The target is a DinB-like domain-containing protein from Lewinellaceae; the sequence used here may cover just one domain of it.

Target sequence: MTQFDILLATRKNLIKICKDLTDEQLNRIPPGFNNNIIWNLGHVIATMEGLTYGLSGLPSPSGKEFIQRYRKGTKPEVSVGKEEIEEIFSSLITSVRRLREDWDGLDFSNFREYPTSYGITLRDVEDALTFNSVHEAMHLGTVIALNKLV

The binding site combines an exposed strand, the basic side chains of nearby loops, and nonpolar patches on helices. The binder is a 124-residue nanobody, numbered sequentially along its chain rather than by an antibody scheme.

Starting nanobody: EVQLVESGGGVVQPGGSLRLSCAASGFAFDYTDMYWYRQAAGIERELIASISLGGKTDYVDSVKGRFTISRDNSENTMYLQMNSLRAEDTGLYYCTALGWLTDRPPRKEDFAYWGQGTLVTVSS

Folding the sequences together gives this model.
Amino acid sequence: MTQFDILLATRKNLIKICKDLTDEQLNRIPPGFNNNIIWNLGHVIATMEGLTYGLSGLPSPSGKEFIQRYRKGTKPEVSVGKEEIEEIFSSLITSVRRLREDWDGLDFSNFREYPTSYGITLRDVEDALTFNSVHEAMHLGTVIALNKLV
Amino acid sequence: EVQLVESGGGVVQPGGSLRLSCAASGFAFDYTDMYWYRQAAGIERELIASISLGGKTDYVDSVKGRFTISRDNSENTMYLQMNSLRAEDTGLYYCTALGWLTDRPPRKEDFAYWGQGTLVTVSS
Repeated sequence: MTQFDILLATRKNLIKICKDLTDEQLNRIPPGFNNNIIWNLGHVIATMEGLTYGLSGLPSPSGKEFIQRYRKGTKPEVSVGKEEIEEIFSSLITSVRRLREDWDGLDFSNFREYPTSYGITLRDVEDALTFNSVHEAMHLGTVIALNKLV
Repeated sequence: EVQLVESGGGVVQPGGSLRLSCAASGFAFDYTDMYWYRQAAGIERELIASISLGGKTDYVDSVKGRFTISRDNSENTMYLQMNSLRAEDTGLYYCTALGWLTDRPPRKEDFAYWGQGTLVTVSS
């Protein structure tokens, strides 16, 4: 499916931009911003899992604590340590691959409708996957901007 | 099917209190922000209070300190406690919901669903 190819490409570009940054740069909140690069990386993982597994009543593979830390409405409160940074970088790829595998193996038909401020209502998991590509592209743009300031 | 059902309206004297309820079904209530709008006769609906999925509240100046918005995600219900009611609070009260993906304030055109409202009449 093209949606998974696009999503994986977005994740690879995030890694390419961020892989040589220090822990301090990943945690820096530049003037004019309310978050940092590492939060955006965790956030794309958490939001993808929330929009697909979460809205379908399935457990998120990254677990409840991770989702609560990076979901919509959160922001960095403390510096993220080296081990969590490494887990996030690994999860950028593995979370997409896991969803691709689960797409055929799990039942997403219990999806709860979700009205977005973007001007559309997500009616099923296919809408959610397509919309998630737009959401992650917005965060890729944010990361590109943040990278110029750290 | 998405449904938002407002209740708890009625006739009350100035200085009185009412508690409105908004029962929600058919959408992911626990993943949305919730809103109360008010419509007085001959006027467009106006946003009066909001509560985020994380519990952060906001109010327009005319109701601050008098109205309290709250939510119960386990019951898929939002509430509006209205104290110290005034004649200008008379109107039809609507609840609505939005899944929030950007940081901009919502406009009434952003909402996909509106209930029929519950009438509040404040008269001496």

At the outset, binder Ala28, Tyr31, Gly99 and Leu101 make backbone hydrogen bonds along the target segment from Glu113 to Ser117. Binder Asp30 and Asp33 form salt bridges with target Arg112 and Lys72, respectively.

All structures here are predicted, and every outcome comes from scoring their interfaces, not from measurement. Each mutant is built on and compared with the reference, the best design so far.

## Mutant 1: A97F

Ala97, at the base of CDR3, only grazes target Pro115. With phenylalanine there, predicted affinity is lower, and the reference stands. The mutant cannot be placed reliably on the target, so its contacts are unknown; possibly the ring lacks room.

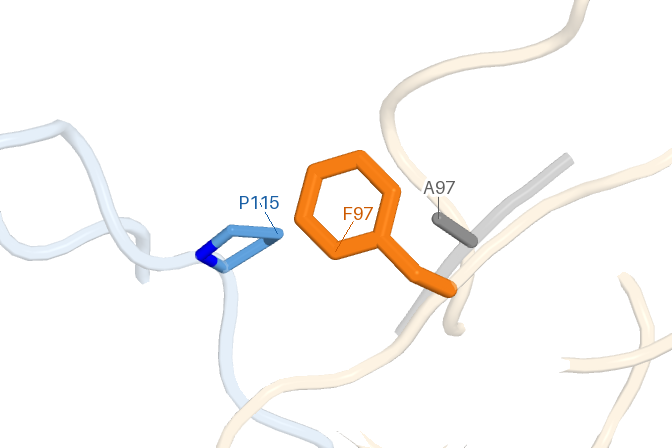
A97F beside target Pro115, with the old side chain in gray, the new one in orange and the target in blue. Dashes in these pictures mark polar contacts in a single prediction; some don't hold up in repeat predictions, and the text doesn't count them.

## Mutant 2: Y31W

Tyr31 in CDR1 lies against target Gly54, Leu55 and Tyr114, with a backbone hydrogen bond to the last. Tryptophan is predicted to be tolerated, scoring about the same, and is not adopted. It keeps these contacts and reaches target Gly50, while binder Trp100 gains a backbone hydrogen bond to Tyr114. Added contacts need not improve a design.

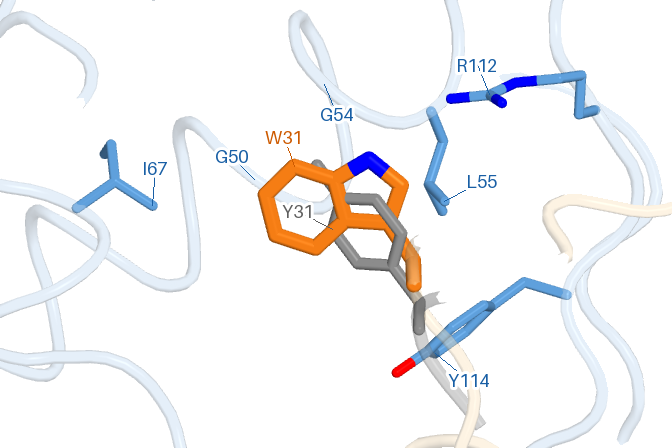
Y31W with target Gly50, Gly54, Leu55 and Tyr114.

## Mutant 3: G26S

Gly26 in CDR1 makes marginal contact with target Glu113. The serine mutant is predicted to bind worse and is set aside. No dependable model of the complex emerges. Glycine allows backbone angles that other residues disfavor, so its role may be to shape the loop.

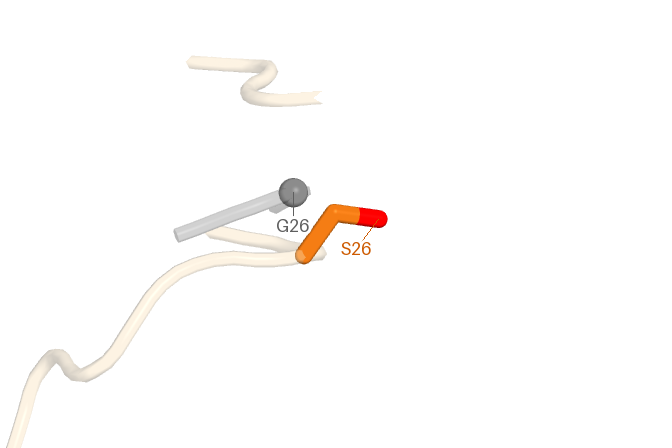
G26S, with no target residue near enough to be drawn.

## Mutant 4: G26S/Y31N

The same serine, near target Glu113, is now paired with asparagine in place of Tyr31, which covers target Gly54, Leu55 and Tyr114. The predicted effect is negative, and neither mutation is kept. The binding mode is uncertain. A short polar amide seems ill suited to this patch, but G26S is unfavorable alone, so the share due to Y31N is unknown.

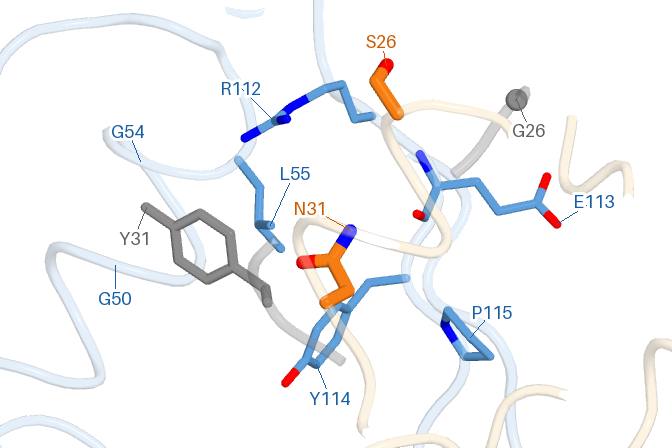
G26S/Y31N laid onto the reference pose, near target Gly54, Leu55, Glu113 and Tyr114.

## Mutant 5: Y31M

Methionine replaces the Tyr31 ring that rests on target Gly54, Leu55 and Tyr114. Predicted affinity is higher, and this mutant becomes the reference.

Met31 sits against target Gly50 and Leu55, without the hydrogen bond to Tyr114. Elsewhere, binder Trp100 leaves target Lys72 for Thr116 and Tyr118 and pairs its backbone with that of Pro115. Binder Thr32 loses contact with target Tyr114, and binder Leu101 loses its hydrogen bond to target Ser117. A flexible nonpolar chain may fit the helical patch better than a rigid ring, though the changes in CDR3 could also contribute.

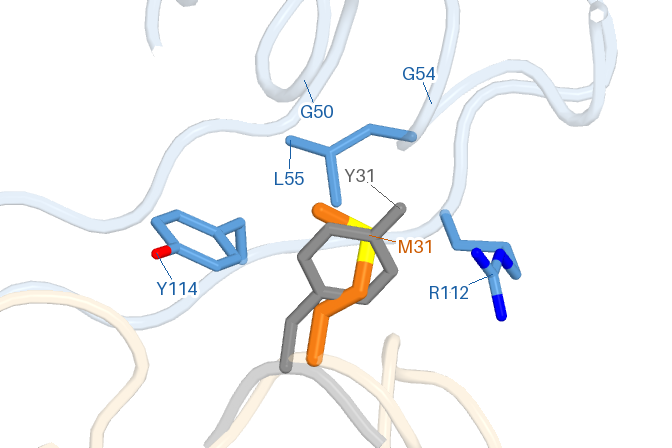
Y31M among target Gly50, Gly54, Leu55 and Tyr114.

## Mutant 6: F27R

Phe27 in CDR1 leans on target Glu113. Arginine is predicted to be severely damaging, so phenylalanine stays. Although a positive charge beside glutamate looks attractive, no credible bound arrangement is found. The aromatic ring probably helps support the fold of CDR1.

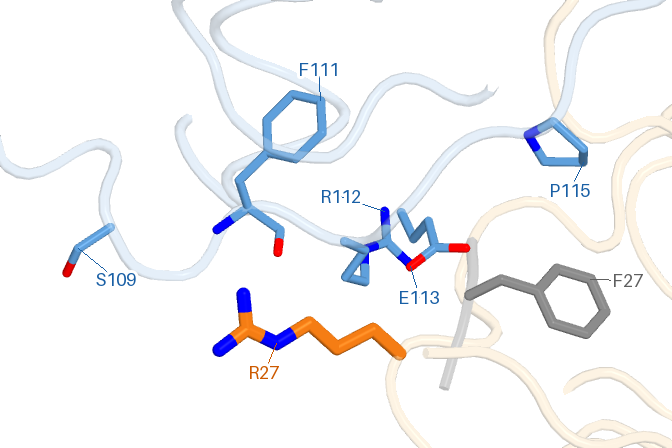
F27R superposed on the reference pose, with target Phe111, Arg112, Glu113 and Pro115.

## Mutant 7: G99D/L101V

In CDR3, Gly99 makes backbone hydrogen bonds to target Tyr114 and Pro115, while Leu101 just brushes Ser117. The double mutant is predicted to bind far worse and is discarded. Its position on the target is unresolved. A charged side chain could disrupt the close backbone approach at position 99, but the two mutations are not tested separately.

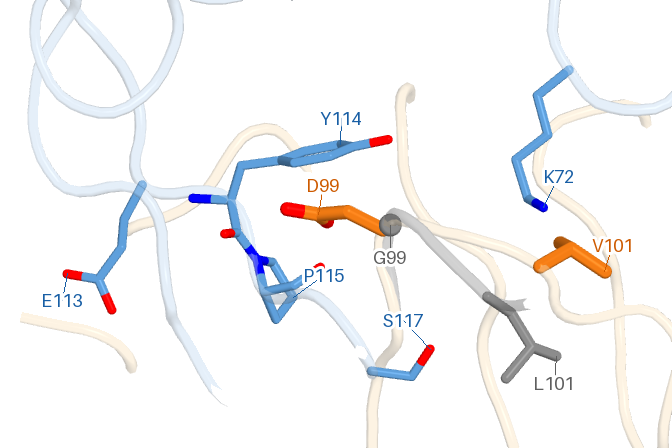
G99D/L101V laid onto the reference pose, near target Lys72, Tyr114, Pro115 and Ser117.

## Mutant 8: D30L

Asp30 in CDR1 forms a salt bridge with target Arg112. Predicted affinity is much lower with leucine, and the aspartate is retained. There is no trustworthy pose to inspect, but leucine cannot pair with arginine, and placing a hydrophobic group in this polar spot may add to the cost.

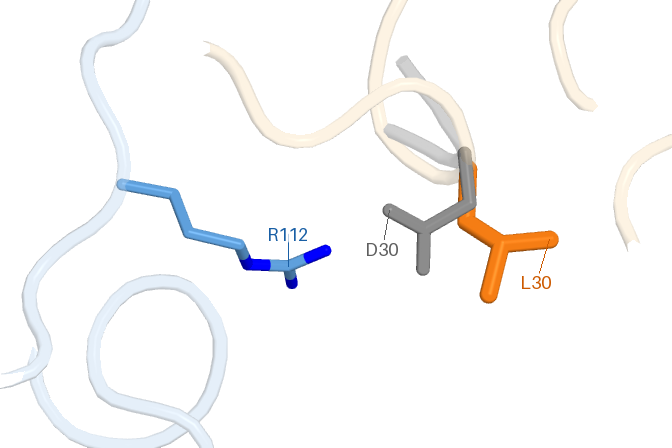
D30L overlaid on the reference pose beside target Arg112.

## Mutant 9: L53D

Leu53 in CDR2 rests against target Arg71. Aspartate is predicted to be advantageous and joins Met31 in the reference. Asp53 forms salt bridges with both Arg71 and Lys72 of the target, and binder Thr32 regains contact with target Tyr114. The likely reason for the gain is charge complementarity: a carboxylate now faces two adjacent basic residues.

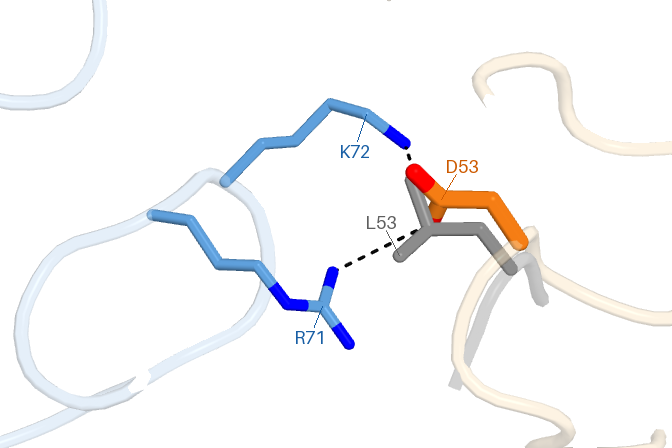
L53D with target Arg71 and Lys72.

## Mutant 10: G54Y

The binder's own Gly54, in CDR2, scarcely reaches target Arg71. The predicted effect of tyrosine is neutral, leaving the reference unchanged. The ring lies on target Arg71 and Gly73, but binder Asp53 loses its salt bridge to Arg71. The gain and the loss plausibly cancel.

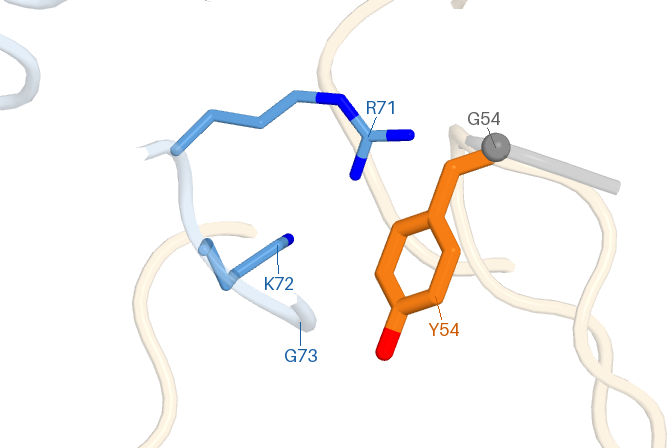
Binder G54Y next to target Arg71, Lys72 and Gly73.

## Mutant 11: D30G/W100S

Asp30 pairs with target Arg112. Trp100 in CDR3 now contacts target Thr116, Tyr118, Phe131, His135 and Met138, and makes backbone hydrogen bonds with Pro115 and Ser117. The mutant is inferior by the score and is not carried forward.

Gly30 has no consistent partner, and Ser100 only skims target Lys72 and Ser117. Binder Leu101 picks up a backbone hydrogen bond to Ser117 and contact with target Phe131. The lost salt bridge or the lost aromatic packing could be responsible; this comparison cannot tell which.

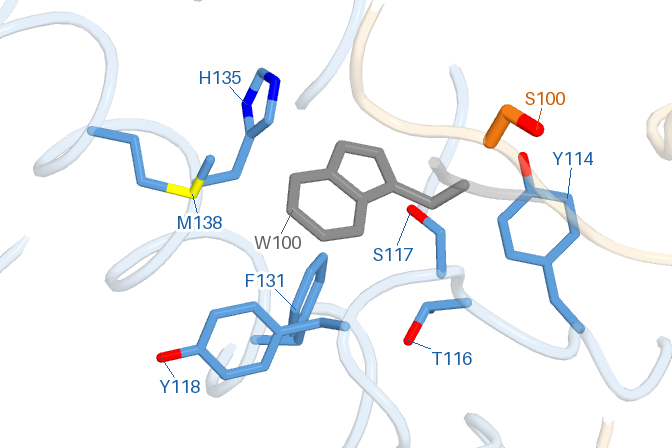
The W100S mutation of this pair, with target Thr116, Ser117, Tyr118, Phe131, His135 and Met138.

## Mutant 12: F27Y/L98I

Phe27 contacts target Glu113, and Leu98 in CDR3 lies along target Thr116 and Ser117. Predicted affinity is essentially unchanged, so the reference remains. Both new residues keep the same partners, as might be expected when ring replaces ring and one aliphatic chain replaces its isomer.

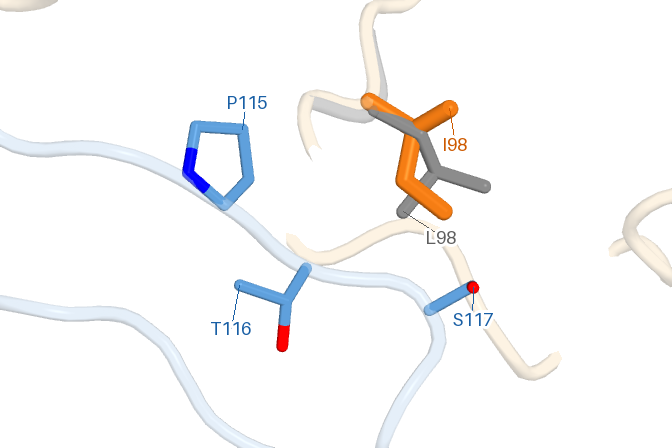
The L98I mutation of this pair, with target Pro115, Thr116 and Ser117.

## Mutant 13: L101I

Leu101 has only a glancing contact with target Ser117. The isoleucine mutant is superior by the score and takes over as the reference. Ile101 touches Ser117 just as lightly, so the contacts do not explain the gain. Branching nearer the backbone might steady CDR3.

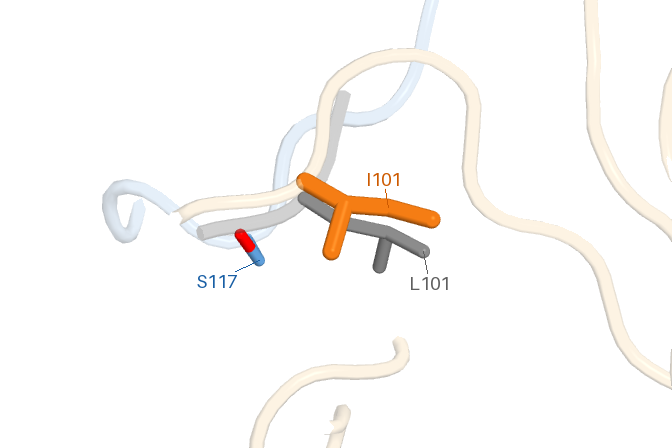
L101I beside target Ser117.

## Mutant 14: W100S

Trp100 spreads across target Thr116, Tyr118, Phe131, His135 and Met138, with backbone hydrogen bonding to Ser117. With serine in its place, the nanobody is predicted to bind better, and the mutation is kept.

Ser100 makes only faint contact with target Lys72, Tyr114 and Ser117, but its neighbors engage. Binder Gly99 pairs with the backbone of Ser117, and binder Ile101 gains a backbone hydrogen bond to that residue and contact with target Thr116. Removing the bulky ring may let CDR3 settle along the strand. The result casts suspicion on D30G in mutant 11, although that design also differs in having Leu101.

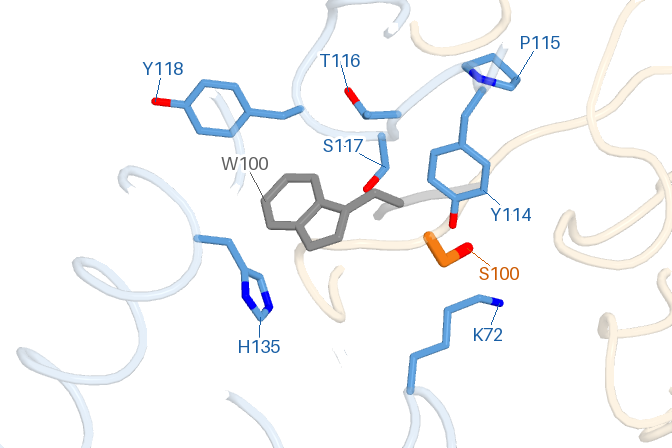
W100S with target Lys72, Tyr114, Thr116, Ser117, Tyr118 and His135.

## Mutant 15: M31W

Met31 nestles against target Gly50, Gly54 and Leu55. Tryptophan is predicted to be damaging, and methionine stays. Trp31 keeps those partners and adds target Tyr114, so the contacts alone do not account for the loss. The order agrees with mutants 2 and 5, where tryptophan matches tyrosine and methionine surpasses it, and suggests that a pliable fit matters more here than size.

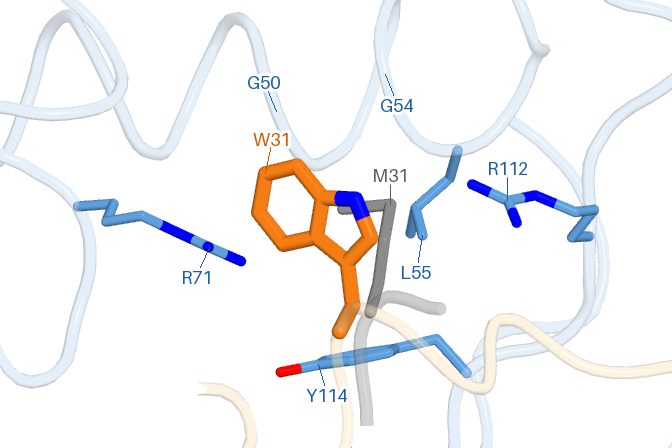
M31W among target Gly50, Gly54, Leu55 and Tyr114.

## Mutant 16: L98I/A112P

Leu98 now lies against target Ser117, and binder Ala112, late in CDR3, hardly meets target Thr121. The predicted effect is positive, and both mutations enter the reference.

Ile98 contacts target Thr116 as well as Ser117, and binder Pro112 rests on target Pro115. Proline may also stiffen the loop. The neutral result for F27Y/L98I hints that the proline matters, but neither mutation is tested alone, so the credit belongs to the pair.

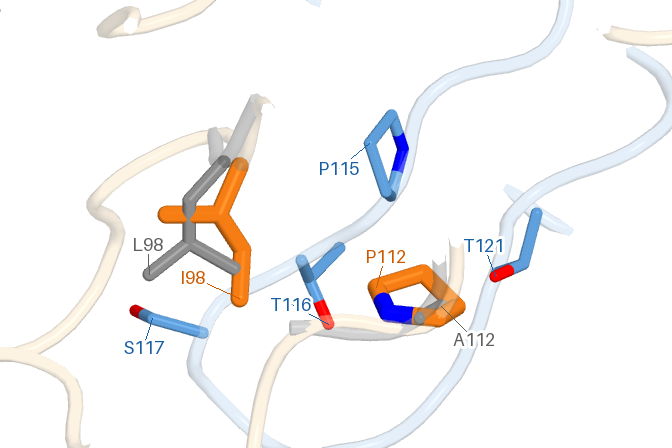
L98I/A112P with target Pro115, Thr116, Ser117 and Thr121.

## The resulting design and the target's preferences

The best design overall is mutant 16, which carries Y31M/L53D/L98I/W100S/L101I/A112P. Its predicted affinity is far higher than that of the starting nanobody, and its interface is modelled with confidence.

Final nanobody: EVQLVESGGGVVQPGGSLRLSCAASGFAFDMTDMYWYRQAAGIERELIASISDGGKTDYVDSVKGRFTISRDNSENTMYLQMNSLRAEDTGLYYCTAIGSITDRPPRKEDFPYWGQGTLVTVSS

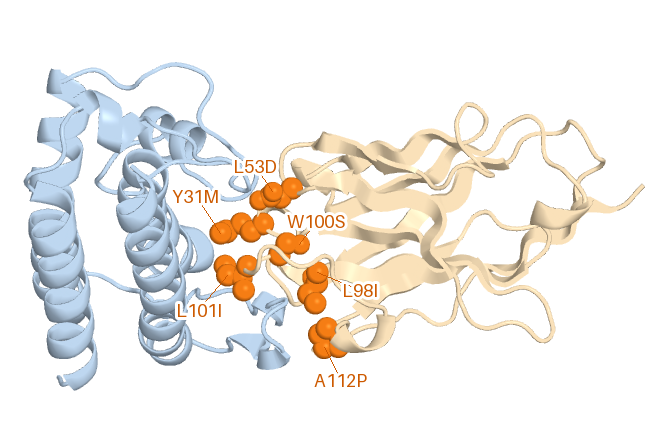
The final complex, with the target in pale blue, the binder in pale orange and the side chains that differ from the start as orange spheres.

The predictions favor a binder that follows the target closely from Glu113 to Ser117. Binder Ala28, Met31, Gly99, Ile101 and Thr102 make backbone hydrogen bonds along this stretch, while Phe27, Thr32, Ile98, Pro112 and Tyr113 pack around it. The preferred CDR3 combines small residues at 99 and 100 with the Ile98 and Pro112 pair and with Ile101, which in the final model covers target Tyr118, Phe131 and His135.

Around this core, the models favor acids facing the basic loops: binder Asp30 for target Arg112, Asp33 for Lys72, and Asp53 for both Arg71 and Lys72. At binder position 31, flexible methionine suits the patch at target Gly50 and Leu55 better than tyrosine or tryptophan, whereas position 27 appears to want an aromatic ring.

The predictions argue against removing the binder's acid at 30, or introducing arginine at 27, serine at 26, phenylalanine at 97 or the G99D/L101V pair. They also give no reward for bulk as such: large rings at 31, 54 and 100 can touch more of the target without raising predicted affinity.